Ranking antibody Fv variants against a pyridoxamine 5'-phosphate oxidase family protein

The target is a pyridoxamine 5'-phosphate oxidase family protein from Actinomycetes: MSIPVDPADLRQALADFDSGYLLTTSSPQVKVVTVDPVAGDDGTLRIAGPGRGTLRNLAENPTVTVVFPPRERHGYTLLVDGTATTDGEDVLVTATAAVLHRPAAHADGPLPPEGCGHDCAPIGG

Starting Fv, numbered sequentially along each chain: VH: QVQLQQSGPRLVRPSQTLSLTCAISGDSVSSRGVGWSWIRQSPSRGLEWLGRTMYKDTWFNDYAVSVKSRITVNPDTSRNQFTLQLNSVTPEDTALYYCARDTTILVELRFDYWGQGTLVTVSS VL: QSALTQPASVSGSPGQSITISCTGTSSDVEDLASVSWYQQHPDKAPKVLLYDVSERPSGVSSRFSGSKSGNTASLTISGLQAEDQADYHCSSLAGTYKVVFGGGTKLTVL

Computed backbone of the complex, before any changes:
């Protein structure tokens, strides 16, 4: 199941996630690095110092995906597609699309008891 | 048991500000990831969601496009309540106003507790 | 004009099944990613019947079921009873954090 996320709402969406993975491409392999992006209200993600290999890839191909895994098993993954520019050692991603995704195998079971299951983050505390 | 109790004036003059309060018992306005919404109902427009305040490590507010220039929804953690302010009202704002708890888990929308409703008339 | 379209009224006889539709008419709600249904008796606040298309809160009868196909969600009430006579409202997210309601459907039990 995929639920579109307006890039302007990424700051609110990211409140439900921890670290993500920045995917950049160059031959021969996709490079994946763990990142802690800071979202603006304008559909941007700022990534501090993701490393020289990442910066090298971006010089050749600015197209990126950032993947935020769910905090809980069977939760939604946030996928952010965009283009990136560099600012010194930092990276600014301008999101062009974002989705919350959960495989069909995780979505067709019964809902968990209140406050448990794939969303076991406490609501009140 | 969660209960939502509304209060506020029932008559407001055109161009003034409509202010309503929703007091919460059995839950906290600052419960993480729980939204607190205002919804109104009129014969011509049916149910109309106006806006929400929600705490997720900071406060987030979302407003319907139709009212976003005139609306503010504020939490009050010391009194465990939240308020609606709708500025520059016209007779088209006459409606039955509800507050509601939004127990959205991720993006799974649900309004599970509602206030009793407050009929607000906007008239000279 | 609501971005969610419902029939203005439906009717059925006790024991029958009826279905109420809710169709997304704009790009913000076209996929009906998160649909909830509310029952409202006269002079009462709405009560949630279904959320996430087909999920029933505790205490809601299994006579109420939900489904979705394309841009249309459906509420089905089986074994229709006199107490089911009420207004029924669908709701969906518009984008991720904004909410829209359908225009409502008045169910008459004959």

All structures and binding effects here are computed, and none has been tested experimentally.

1. VH F60L with VL E55L. VH F60 in CDR-H2 rests against target helix residues R11, Q12 and A15, while VL E55 in CDR-L2 has no consistent contact. The predicted outcome for target engagement is a large loss, so the starting design remains the current lead. The variant has no reliable pose. Losing the aromatic face on the helix is the likelier cause, although the edits are not tested separately.

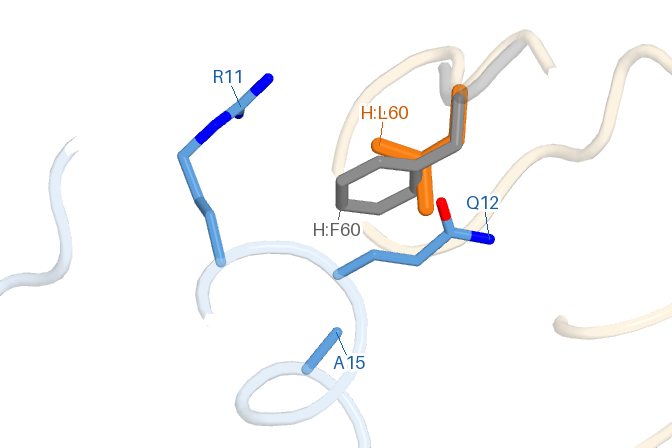
VH F60L overlaid on the earlier pose beside target R11, Q12 and A15, with the old side chain gray, the new one orange and target residues blue. Throughout, dashed lines are the polar contacts of just the one model drawn; the description keeps to bonds found in a majority of the models.

2. VH R32D/K56H. VH R32 in CDR-H1 hydrogen-bonds to the backbone of target A15 but sits near the positive target R71. VH K56 in CDR-H2 lies against target A15 and salt-bridges to D16. This binder is predicted to engage the target about as tightly as the current lead, which stays. In a shifted pose, VH D32 has no lasting contact and VH H56 meets target M1. Relief of charge repulsion may offset the lost bonds.

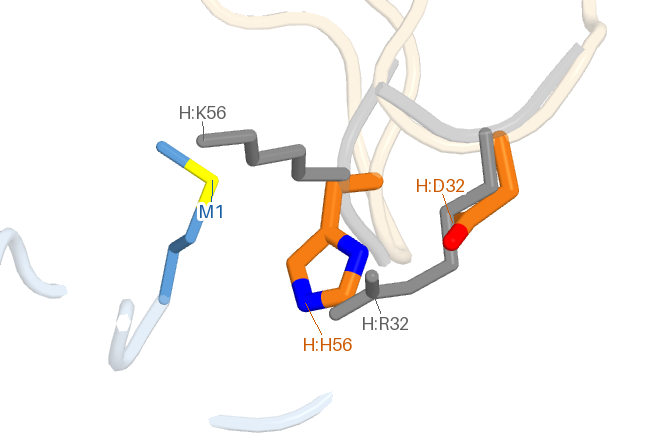
VH R32D/K56H with target M1, the old binder overlaid on the new pose.

3. VH E108T with VL Y97H. VH E108 in CDR-H3 only grazes target L111. VL Y97 in CDR-L3 presses against target D9 and Q12 and hydrogen-bonds to the A13 backbone. Here is the call: predicted binding is sharply down. There is no dependable pose to inspect, but histidine is probably too short to reproduce tyrosine's packing and hydrogen bond.

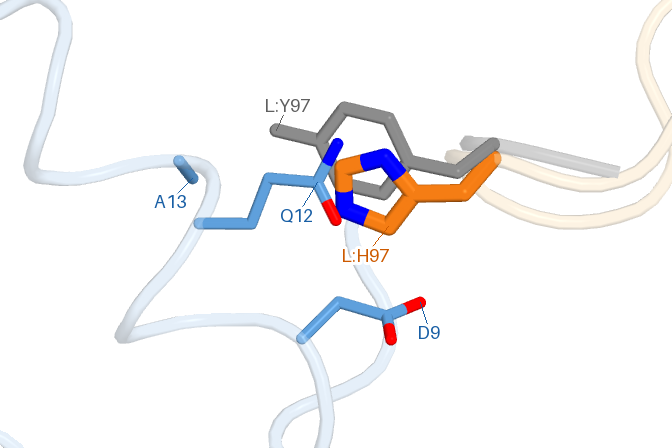
VL Y97H overlaid on the earlier pose, with target D9, Q12 and A13.

4. VH S31D with VL G95E. VH S31 in CDR-H1 has no regular partner, and VL G95 in CDR-L3 brushes target P4. Placed in the current lead, the pair leaves predicted binding about where it was and is not kept. VH D31 also finds no partner, while VL E95 lands near target D6 and D9. Those like charges might be expected to hurt, and the contacts do not explain the tolerance.

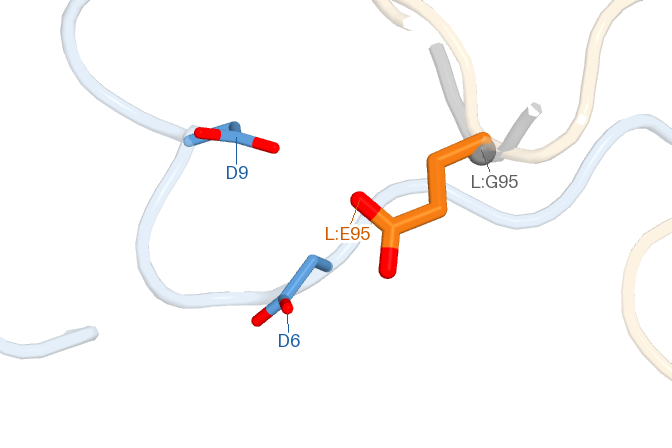
VL G95E with target D6 and D9.

5. VH T58W with VL Y97Q. VH T58 in CDR-H2 just reaches target R11, and VL Y97 contacts target D9, Q12 and A13. Computed affinity turns out much lower, with no well-defined pose. The bulky tryptophan may contribute, but this trial and trial 3 both remove the tyrosine, suggesting that a smaller polar side chain cannot replace its ring and hydroxyl.

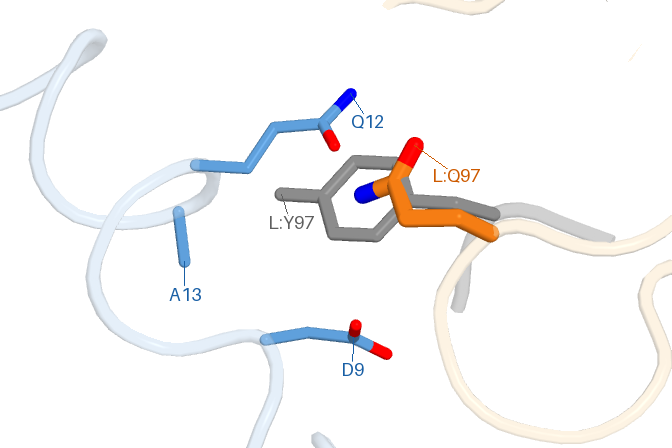
VL Y97Q overlaid on the earlier pose, with target D9, Q12 and A13.

6. VH M54E/T58Y. Both CDR-H2 residues make only glancing contact, VH M54 with target Q12 and VH T58 with target R11. The predicted outcome for engagement is an improvement, and this variant becomes the current lead. The pose shifts, and VH E54 hydrogen-bonds to target Q12. VH K56 now also packs against that glutamine and bonds to its backbone, while VH Y58 makes no stable contact. A carboxylate is a good acceptor for a glutamine amide, so VH E54 plausibly helps, though it is not tested alone.

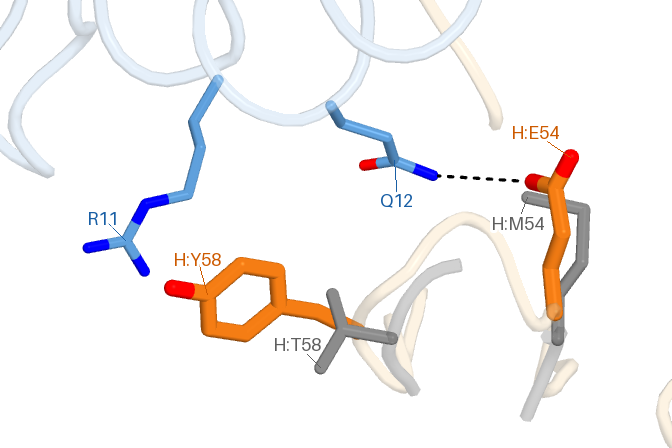
VH M54E/T58Y with target R11 and Q12.

7. VH K56H/L106F. VH K56 lies along target Q12, A15 and D16, bonding to the Q12 backbone and salt-bridging to D16. VH L106 in CDR-H3 sits against target L100. This binder is expected to engage the target far less tightly than the current lead, and no reliable pose emerges. Histidine is shorter than lysine and mostly neutral, yet it is tolerated in trial 2. The lysine may matter more in this pose, VH R32D may have compensated earlier, or the phenylalanine may fit poorly.

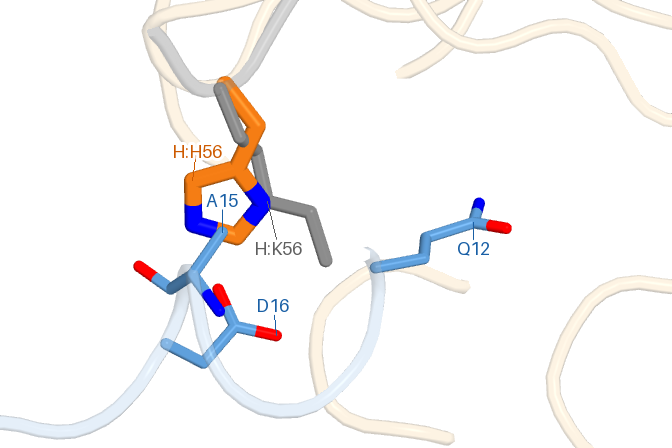
VH K56H overlaid on the earlier pose, with target Q12, A15 and D16.

8. VH D57N/Y58E. Neither CDR-H2 residue holds a consistent target contact. The call this time is that modelled binding is up, and both edits carry forward. The pose adjusts, with VH E58 forming a salt bridge to target R11 and VH N57 skimming target A15. The new charge pair is the most evident explanation, although removing an acid near a helix that bears target D16 could also help.

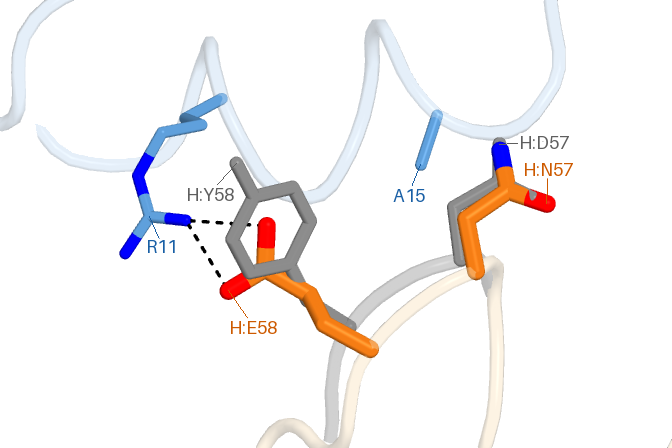
VH D57N/Y58E with target R11 and A15, the old binder overlaid on the new pose.

9. VH Y113H with VL T96H. VH Y113 in CDR-H3 has no persistent contact. VL T96 in CDR-L3 nestles against target V5 and hydrogen-bonds to the D6 backbone. In the current lead, these edits shift predicted binding very unfavorably. VH H113 remains unengaged. In an altered pose, VL H96 makes a backbone hydrogen bond with target P4 and touches V5, Q12, A13 and L100. VL Y97 gains a bond to target D16 but loses its hold on D9 and A13. The larger residue seems to win its contacts at the expense of a well-placed neighbor.

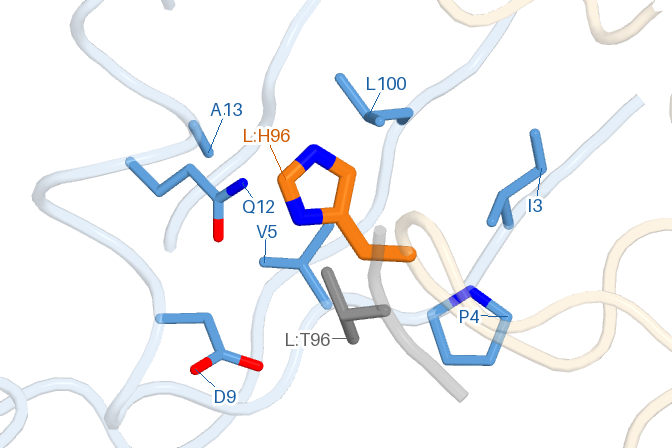
VL T96H with target residues including P4, V5, Q12, A13 and L100.

10. VH K56I with VL P57G. VH K56 links the backbone of target Q12 to the D16 side chain, while VL P57 in CDR-L2 has no regular contact. Predicted affinity turns out far lower, without a trustworthy pose. Isoleucine can make neither of lysine's polar interactions, which is a likely cause, though glycine could also loosen CDR-L2.

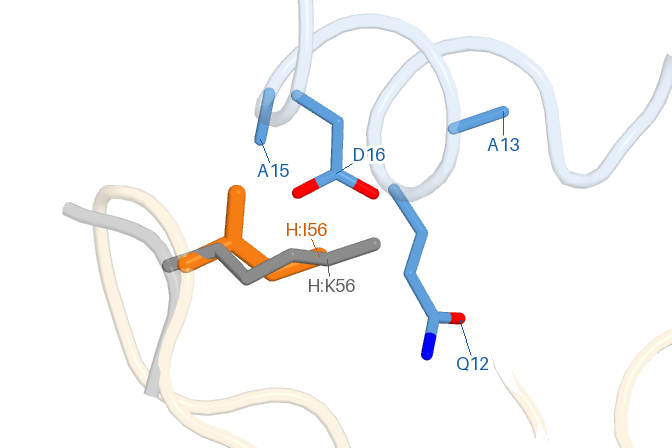
VH K56I overlaid on the earlier pose, with target Q12, A13, A15 and D16.

11. VH R32K with VL S34L. VH R32 sits near the like-charged target R71, and VL S34 in CDR-L1 has no stable partner. The computed outcome for engagement is an improvement, making this the current lead. After a pose shift, VL L34 packs against target I3 and VH K32 has no lasting contact. A new hydrophobic contact and reduced repulsion could each contribute.

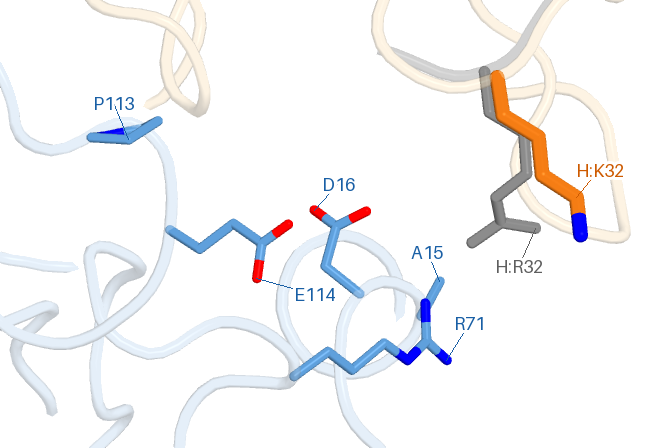
VH R32K with target A15, D16, R71, P113 and E114.

12. VH F60L with VL T96D. VH F60 covers target R11 and Q12. VL T96 touches target V5 and D9 and bonds to the D6 backbone. This binder is predicted to hold the target much less tightly than the current lead, and its placement is uncertain. Both edits are suspect: VH F60L also features in the loss in trial 1, and the aspartate would bring negative charge beside target D6 and D9.

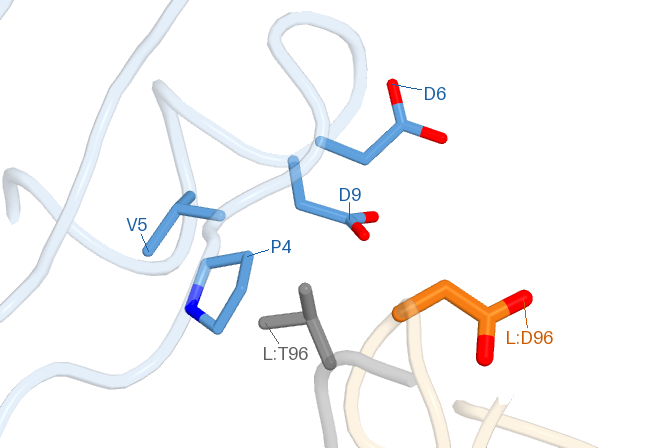
VL T96D overlaid on the earlier pose, with target P4, V5, D6 and D9.

13. VH E108D with VL L93Y. VH E108 now has no consistent contact, and VL L93 in CDR-L3 lightly touches target I3. Here the call is that predicted binding is down. VH D108 stays unengaged and VL Y93 packs against target I3, but the pose moves. VH E54 loses its bond to target Q12 and approaches the acidic D16, while VL T96 lets go of target V5 and D6. The extra bulk probably costs more elsewhere than it gains locally.

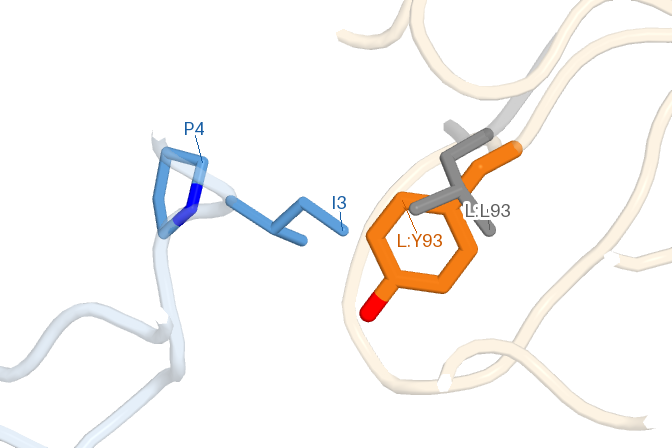
VL L93Y with target I3 and P4.

14. VH E54T/E58Q. VH E54 hydrogen-bonds to target Q12, and VH E58 pairs with target R11. Put into the current lead, the edits cause a large unfavorable shift in modelled binding. VH T54 has no steady partner, VH Q58 only grazes target R11, and VH K56 loses its bond to the target Q12 backbone. Threonine likely lacks the reach and glutamine the charge, which supports the glutamates as a pair without ranking them.

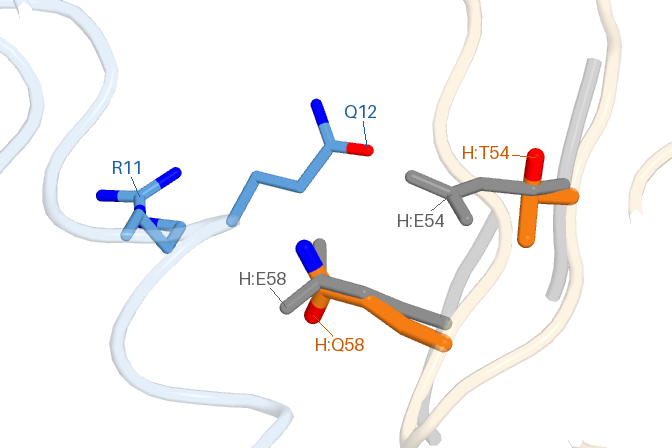
VH E54T/E58Q with target R11 and Q12.

15. VH F60W with VL L34I. VH F60 rests on target R11 and Q12, and VL L34 on target I3. Expected affinity turns out lower, so the current lead stays. VH W60 keeps the same packing partners, but VL I34 loses target I3 and VH E54 loses its bond to target Q12. The larger ring may disturb its neighbors, and the beta-branched isoleucine may not reach as leucine does.

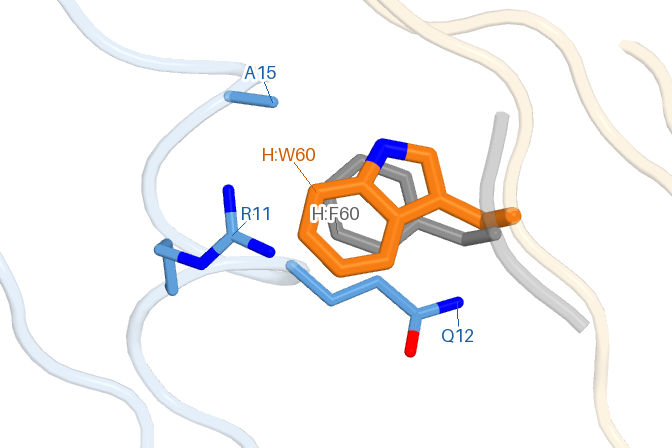
VH F60W with target R11, Q12 and A15.

The best design overall comes from trial 11. It carries VH R32K/M54E/D57N/T58E and VL S34L, has a confidently modelled interface, and is predicted to bind far better than the start: VH: QVQLQQSGPRLVRPSQTLSLTCAISGDSVSSKGVGWSWIRQSPSRGLEWLGRTEYKNEWFNDYAVSVKSRITVNPDTSRNQFTLQLNSVTPEDTALYYCARDTTILVELRFDYWGQGTLVTVSS VL: QSALTQPASVSGSPGQSITISCTGTSSDVEDLALVSWYQQHPDKAPKVLLYDVSERPSGVSSRFSGSKSGNTASLTISGLQAEDQADYHCSSLAGTYKVVFGGGTKLTVL

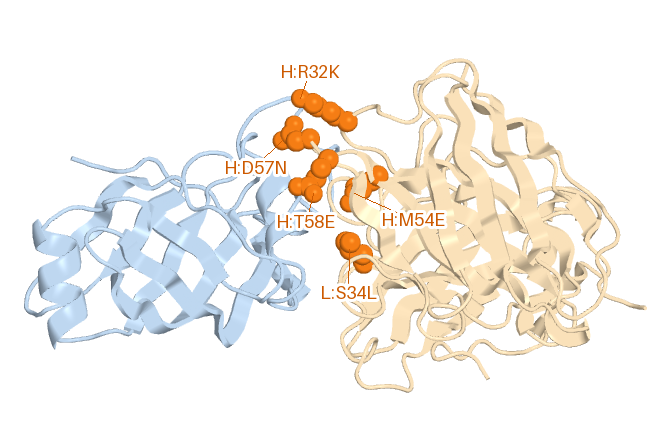
The whole final complex, with the target pale blue, the binder pale orange and side chains that differ from the start as orange spheres.

The predictions favor a binder that grips the target's R11 to D16 helix with CDR-H2. That means glutamates at VH 54 and 58 for target Q12 and R11, a long, positive lysine at VH 56 for target D16, and phenylalanine at VH 60 lying across the helix. Framework residue VH D62 adds a hydrogen bond to target Q12.

On VL, they favor leucine at 34 against target I3, a small hydroxyl-bearing threonine at 96 for the target loop at V5 and D6, and tyrosine at 97 to reach the target A13 backbone. VL D52 also salt-bridges to target R102, though no trial tests it.

Since every trial pairs its edits, the cautions are inferences. The predictions argue against shrinking the aromatics at VH 60 or VL 97, neutralizing the VH 54 and 58 glutamates, making VH 56 hydrophobic, or putting an acid at VL 96. They also disfavor extra bulk at VL 93 or 96, where new contacts come with the loss of existing hydrogen bonds.